# Fitting a nanobody to a charged site on a Tfx family protein

How can a binder cover greasy side chains when charged ones stand among them? Burying nonpolar surface is favorable, but a charge that loses its water needs a partner in return. This largely helical site on a Tfx family DNA-binding protein from a Nitrososphaeria archaeon poses that problem. All structures and binding effects described here are predicted by computation, not measured at the bench.

Target sequence: MKKIVKPFLTEKQVKVLRLRMSGLTQDQVAEILKISREAVANLEKRAYVNIMRARQTLKIIEEMNLGDEVVIPTGTPLTDVPRKVLDRADMLGIKLVLGAEAIYNLVKKRARKKGDHLVAPLRIKILKTGKIKLIL

Starting nanobody (VHH): QVQLQESGGGLVQPGGSLRLSCAASGSTLSNHVVGWYRQVPGKERELVATITESGSTNFADSARGRFTISRGNAKNTVYLQMNNLKPEDTAVYYCWSFNLETNDPPTWGQGTQVTVSS

Here is the predicted structure of the unmutated complex.
Amino acid sequence: MKKIVKPFLTEKQVKVLRLRMSGLTQDQVAEILKISREAVANLEKRAYVNIMRARQTLKIIEEMNLGDEVVIPTGTPLTDVPRKVLDRADMLGIKLVLGAEAIYNLVKKRARKKGDHLVAPLRIKILKTGKIKLIL
Amino acid sequence: QVQLQESGGGLVQPGGSLRLSCAASGSTLSNHVVGWYRQVPGKERELVATITESGSTNFADSARGRFTISRGNAKNTVYLQMNNLKPEDTAVYYCWSFNLETNDPPTWGQGTQVTVSS
Repeated sequence: MKKIVKPFLTEKQVKVLRLRMSGLTQDQVAEILKISREAVANLEKRAYVNIMRARQTLKIIEEMNLGDEVVIPTGTPLTDVPRKVLDRADMLGIKLVLGAEAIYNLVKKRARKKGDHLVAPLRIKILKTGKIKLIL
Repeated sequence: QVQLQESGGGLVQPGGSLRLSCAASGSTLSNHVVGWYRQVPGKERELVATITESGSTNFADSARGRFTISRGNAKNTVYLQMNNLKPEDTAVYYCWSFNLETNDPPTWGQGTQVTVSS
């Protein structure tokens, strides 16, 4: 996700974390940033809450098959696979390198199938580069 | 973008002094906080001193009163003056900088050895 989505952490929160992870105390960070130690503590606390919320969200989307690995169930027609992959890439904000026909040909060549239907679940990783990887 | 090079380490007797230098290239240190860290093999890296872009300084308890930190922004260099050195000060000393304006990840130097031994 390039410039269309800002990170969940604010710039001030990132600054505090970077200094703290370098081994500085909250008092030292406060002096550097010219704010109170209490303000540093609050920024740090909110940053960790935001990190925890992000981790829980990622856990939930993994459980719901909404992450960057698309699991396509057994019995799915091969002709349906490209749409499922393209829809997931759109949801993730990733522009795929391959179009629908290229995805179909790759799946037809590599997937476990009988006729025009999958006989095992197919896992497809969508990379941030727009490439896809079949996990067989 | 900034590259850091430490110098001035070496062997010194207890009670002696050394002056470490951290020279920056590729960019200016004018908007950076700069620090010195040290690491004894097998232990975590620890903060020794920092100096802000405005010249404010801070020191770890182990360094306070014995070490001073200064910057010569005209030469893009930060100095750590270490006085009354003790065997416990033996470590690799690293320069570190953080650009307060861009918020990029910190930059580390390659380190310089300080050995305090009779």

Residues are numbered sequentially along each chain, without an antibody numbering scheme. The target offers nonpolar Val14, Leu19, Leu24, Ile32 and Leu33, polar Ser22 and Gln28, and charged Glu11, Lys15, Arg18, Glu31 and Lys34. Each variant is made from and compared with the reference, the best design so far.

## CDR3 and the helix around Arg18

How does changing the binder's Phe98 to Gly affect binding? It impairs predicted binding. In the reference, this CDR3 ring lies against the target's Lys15, Arg18 and Leu19, where it can cover both the leucine and the hydrocarbon stems of the charged residues. Glycine has no side chain to do this, and the variant has no reliable modelled pose.

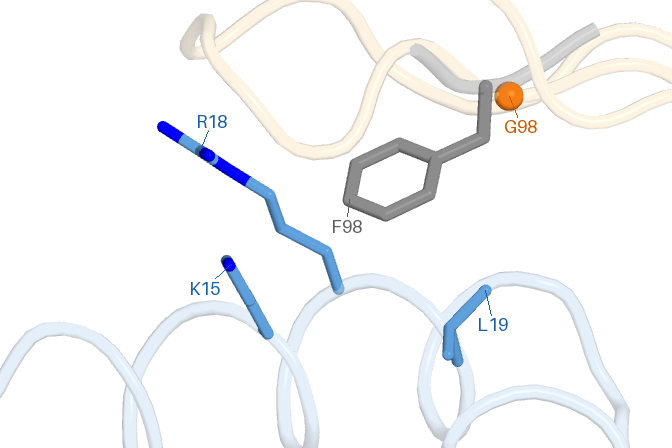
Phe98 to Gly beside target Lys15, Arg18 and Leu19, with the old side chain gray, the new residue orange and the target's residues blue. Each close-up shows one of several predicted models, with close polar atoms joined by dashes; the text counts only contacts that most of the models share.

What does Pro105 to Gly, also in CDR3, do to affinity? It reduces the predicted affinity. The proline rests on the target's Arg18, whereas the glycine variant cannot be placed with confidence. Lost packing, a floppier loop or both could be responsible.

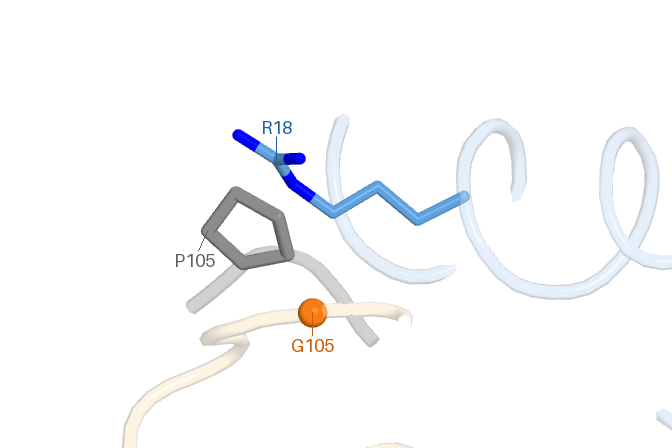
Pro105 to Gly, shown with target Arg18.

If we change the binder's Phe98 to Gln, do we lose affinity? Yes, computed affinity falls, and the docking becomes uncertain. Glutamine has length, but its polar amide is probably a poor replacement for a ring against the target's Leu19 and the stems of Lys15 and Arg18.

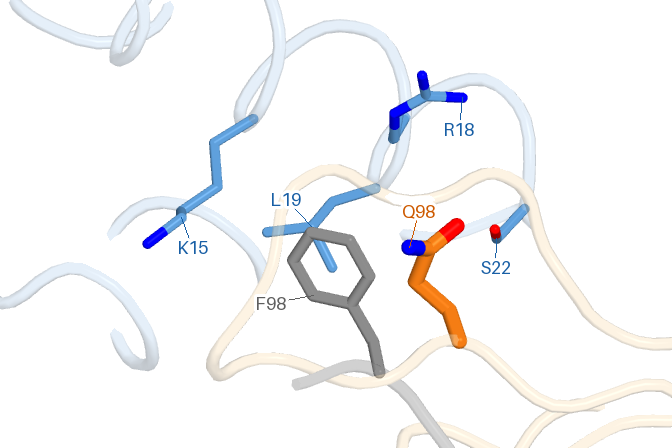
Phe98 to Gln, shown with target Lys15, Arg18, Leu19 and Ser22.

Does the binder's Pro105 to Asp weaken or strengthen the association? It does neither appreciably in the prediction, so proline stays. Packing on the target's Arg18 gives way to a salt bridge with it, and framework Leu47 gains contact with the target's Leu24. Proline is therefore not essential: the charge pair may repay what the ring supplied, as glycine could not.

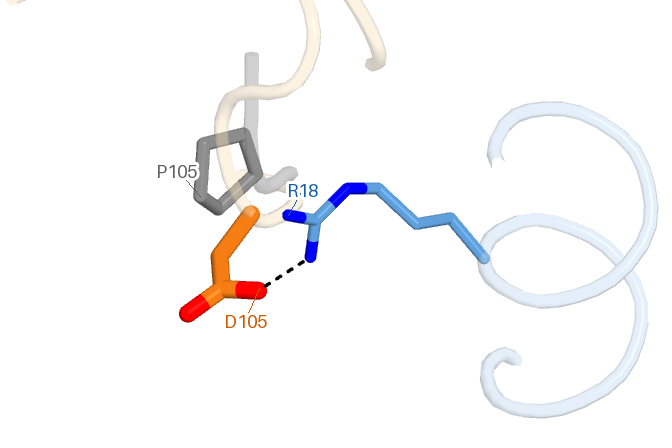
Pro105 to Asp, shown with target Arg18.

Is the binder's Phe98 to Ile enhancing, neutral or detrimental? It is predicted to be detrimental, with no dependable pose. Isoleucine is hydrophobic, but its short, branched shape presumably cannot span the target's Lys15, Arg18 and Leu19 as a flat ring does.

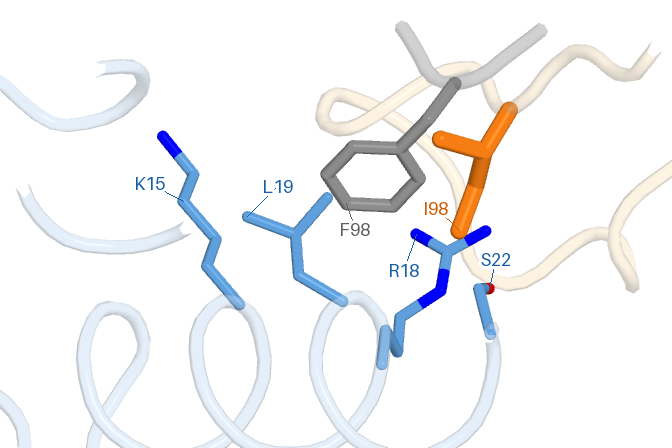
Phe98 to Ile, shown with target Lys15, Arg18, Leu19 and Ser22.

## CDR2 and CDR3 across the site

What comes of pairing Ser54 to Thr in CDR2 with Leu100 to Val in CDR3? Modelled binding is impaired. In the reference, Ser54 only grazes the target's Lys34, while Leu100 packs against Ile32 and hydrogen-bonds to Lys15 through its own backbone. The shorter valine may lose that packing, but the variant's pose is unresolved and neither substitution is tested alone.

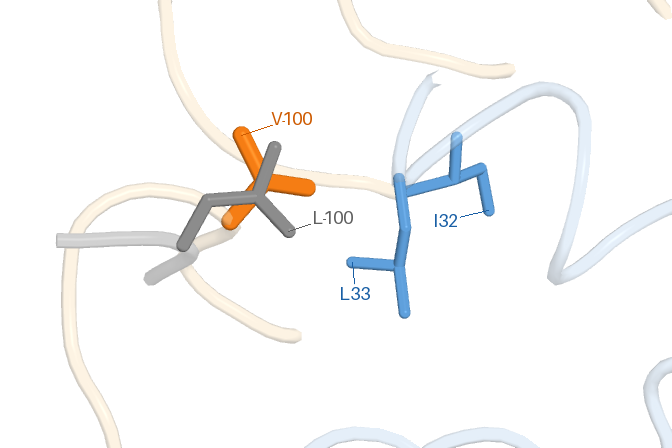
Leu100 to Val, shown with target Ile32 and Leu33.

What does the binder's Phe98 to Trp do to affinity? It lowers the expected affinity and leaves no trustworthy pose. The larger indole may not fit where phenylalanine meets the target's Lys15, Arg18 and Leu19. Together with the glycine, glutamine and isoleucine variants, this suggests that the position selects for size and shape as well as hydrophobicity.

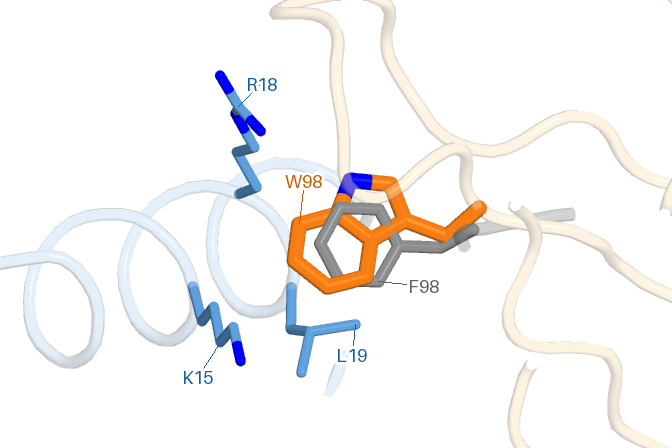
Phe98 to Trp, shown with target Lys15, Arg18 and Leu19.

If we change both Trp96 to Leu and Pro106 to Leu in CDR3, do we lose affinity? Yes, predicted affinity drops. Trp96 covers the target's Leu19, Ser22 and Leu24 and hydrogen-bonds to Ser22, which Pro106 merely brushes. The variant yields no convincing complex. Losing the broad indole and its hydrogen bond is a plausible cause, though replacing the proline could also disturb the loop.

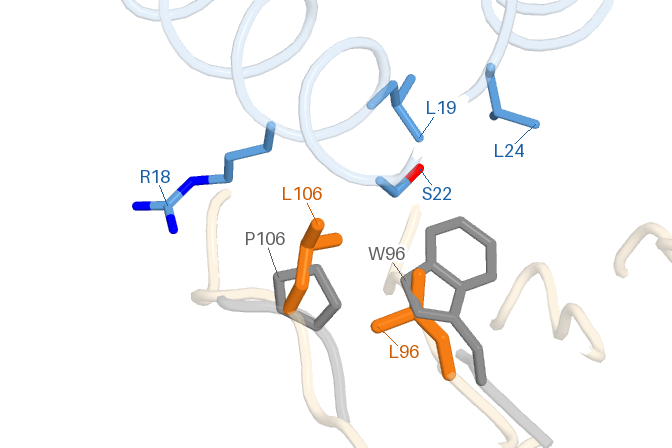
Trp96 to Leu and Pro106 to Leu, shown with target Arg18, Leu19, Ser22 and Leu24.

Does combining Ser54 to Asp in CDR2 with Asn103 to Thr in CDR3 weaken or strengthen the association? It strengthens the modelled association, and this variant becomes the reference. Asp54 turns a glancing contact with the target's Lys34 into a salt bridge. Thr103 gives up asparagine's hydrogen bond to the backbone of target Glu11, but packs against Glu11 and Val14 as well as Lys15, and keeps its backbone hydrogen bond to Arg18.

Elsewhere, the binder's Leu47 meets target Leu24, and the backbone of its Asp104 bonds to Arg18. Charge pairing and threonine's methyl group could both help, but their shares cannot be separated.

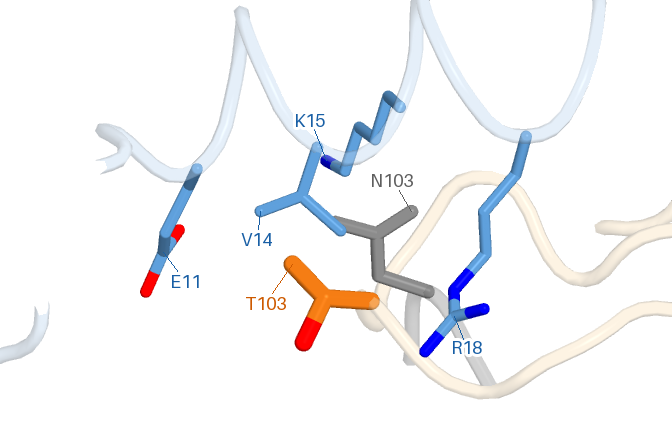
Asn103 to Thr, shown with target Glu11, Val14, Lys15 and Arg18.

## CDR2 and the stretch from Leu24 to Lys34

Is the binder's Ser56 to Arg enhancing, neutral or detrimental? It is computed to be enhancing, and is carried forward. Serine has no lasting contact with the target. Arginine reaches Glu31, forming a salt bridge and a hydrogen bond to its backbone, and lies along Lys34. These gains apparently outweigh both the nearness of two positive charges and the loss of binder Asn58's hydrogen bond to Glu31.

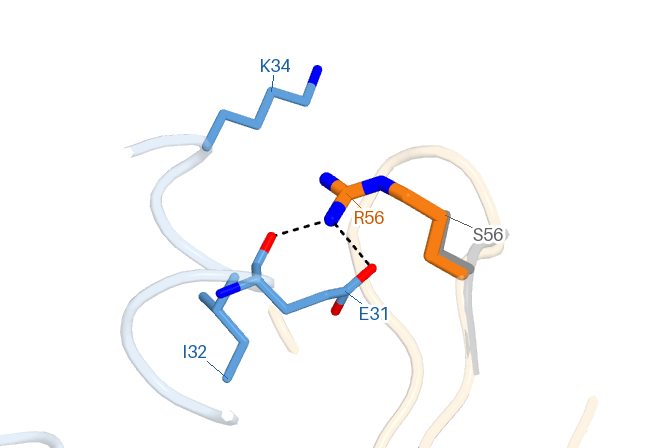
Ser56 to Arg, shown with target Glu31, Ile32 and Lys34.

How does the binder's Thr52 to Gln affect binding? Predicted binding suffers. Threonine packs against the target's Ile32, while glutamine instead hydrogen-bonds to Lys34. Binder Asn58 regains its bond to Glu31, but Arg56 loses its hold on the Glu31 backbone and its packing on Lys34. The new polar contacts seem too little to repay the lost packing and the disturbed neighbor.

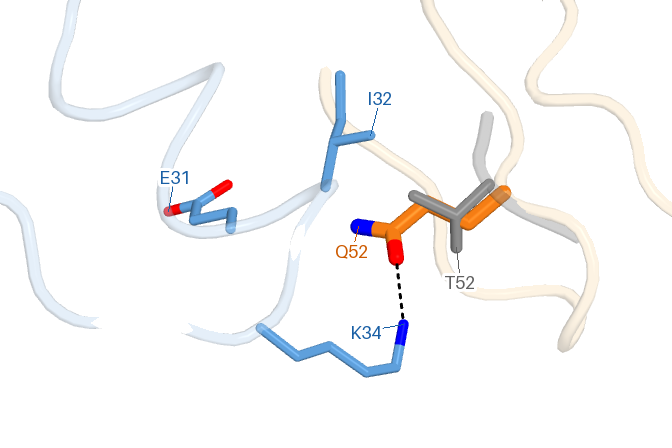
Thr52 to Gln, shown with target Glu31, Ile32 and Lys34.

What does the binder's Thr50 to Tyr do to affinity? It raises the predicted affinity, giving a new reference. Threonine hardly reaches the target's Leu24, whereas tyrosine lies across Leu24, Gln28, Glu31 and Ile32 and hydrogen-bonds to Glu31. A ring tipped with a hydroxyl seems well matched to this greasy patch with a polar rim. Binder Asn58 also recovers its bond to Glu31, although Arg56 loses its salt bridge there.

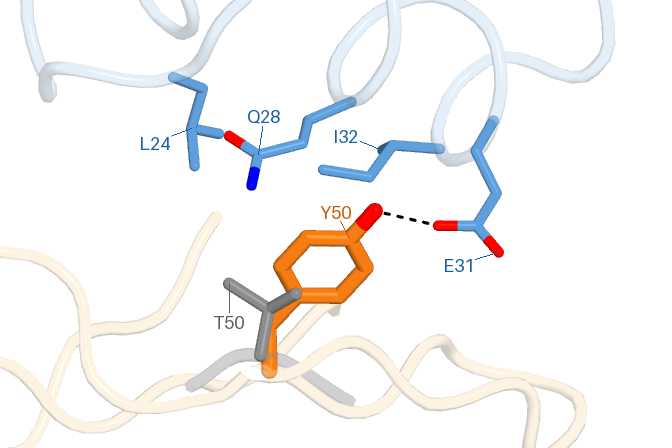
Thr50 to Tyr, shown with target Leu24, Gln28, Glu31 and Ile32.

If we now change the binder's Tyr50 to Val, do we lose affinity? Yes, modelled affinity falls. Like the original threonine, valine just skims the target's Leu24, and tyrosine's contacts with Gln28, Glu31 and Ile32 disappear. Hydrophobicity without reach appears insufficient.

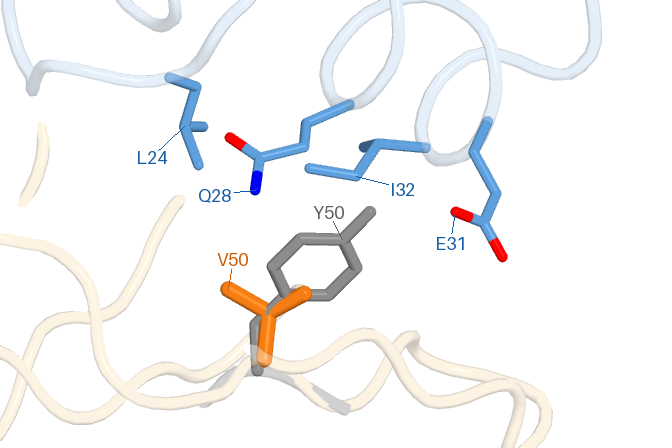
Tyr50 to Val, shown with target Leu24, Gln28, Glu31 and Ile32.

Does the binder's Tyr50 to His weaken or strengthen the association? It weakens the predicted association. The smaller ring still packs on the target's Gln28 and Ile32, but loses Leu24 and Glu31. Binder Arg56 recovers its salt bridge to Glu31 as Asn58 loses its hydrogen bond there. A ring alone is apparently not enough, and tyrosine's length and hydroxyl may both matter.

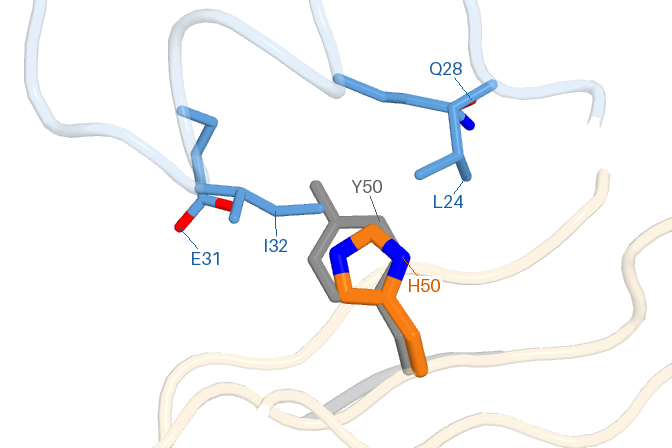
Tyr50 to His, shown with target Leu24, Gln28, Glu31 and Ile32.

Is the binder's Tyr50 to Asn together with Arg56 to Glu enhancing, neutral or detrimental? It is predicted to be severely detrimental, and no credible pose emerges. Asparagine is probably too small to cover tyrosine's patch from target Leu24 to Ile32. Glutamate cannot donate arginine's hydrogen bond to the backbone of target Glu31 and may repel that residue's side chain, despite having Lys34 nearby. Either substitution, or both, could drive the loss.

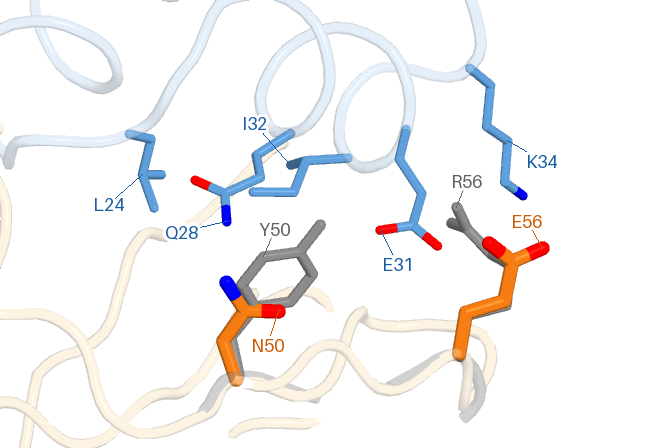
Tyr50 to Asn and Arg56 to Glu laid onto the earlier design's pose, with target Leu24, Gln28, Glu31, Ile32 and Lys34.

## CDR1 and Ile32

What comes of changing the binder's Val33 to Ala? Computed binding is essentially unchanged, and valine stays. Packing against the target's Ile32 dwindles to a light touch. That contact may be dispensable because the binder's Tyr50 and Thr52 also cover Ile32 in the reference.

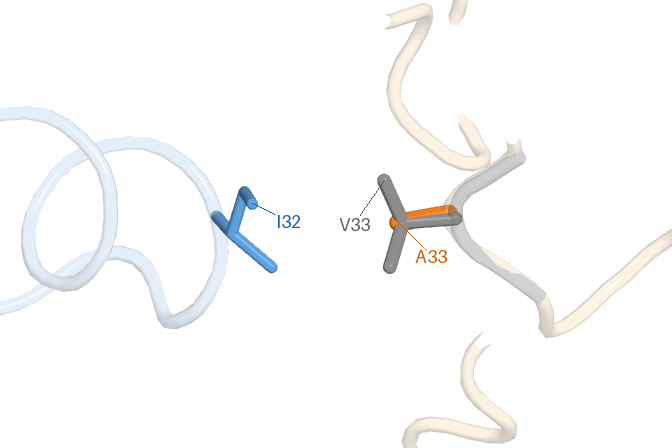
Val33 to Ala, shown with target Ile32.

## The interface as a whole

The best design carries Thr50 to Tyr, Ser54 to Asp, Ser56 to Arg and Asn103 to Thr. Its predicted binding is far better than that of the starting nanobody, and its interface is modelled with confidence.

Final sequence: QVQLQESGGGLVQPGGSLRLSCAASGSTLSNHVVGWYRQVPGKERELVAYITEDGRTNFADSARGRFTISRGNAKNTVYLQMNNLKPEDTAVYYCWSFNLETTDPPTWGQGTQVTVSS

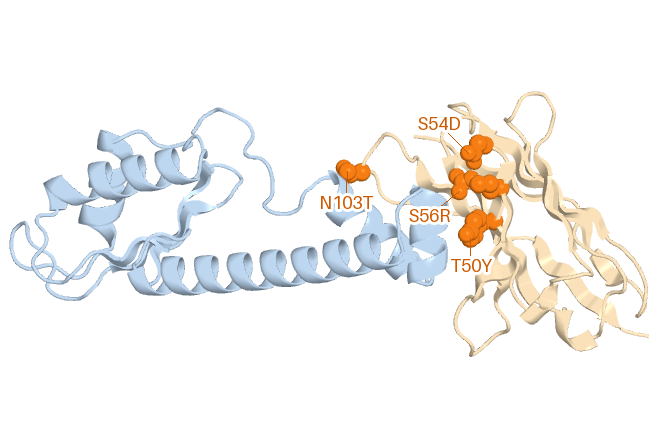
The whole final complex, with the target pale blue, the binder pale orange and the side chains that differ from the start as orange spheres.

What does this target want from a binder? The predictions favor aromatic side chains fitted to their own patches: Phe98 over the target's Lys15, Arg18 and Leu19, and Tyr50 across Leu24 to Ile32 with a hydrogen bond to Glu31. Trp96 and framework Tyr37 engage the target's Ser22, though neither is tested alone.

Around that core, they favor compact Thr52 on the target's Ile32, long Arg56 reaching the Glu31 backbone, and either proline or aspartate at position 105 against Arg18. Asp54, which joins Glu53 at the target's Lys34, and Thr103, near Val14, are supported only as a pair. Position 33 tolerates a smaller side chain.

The predictions argue against replacing Phe98, even with a larger ring, shortening Tyr50, placing glycine at 105, or trading Thr52's packing for a longer polar side chain.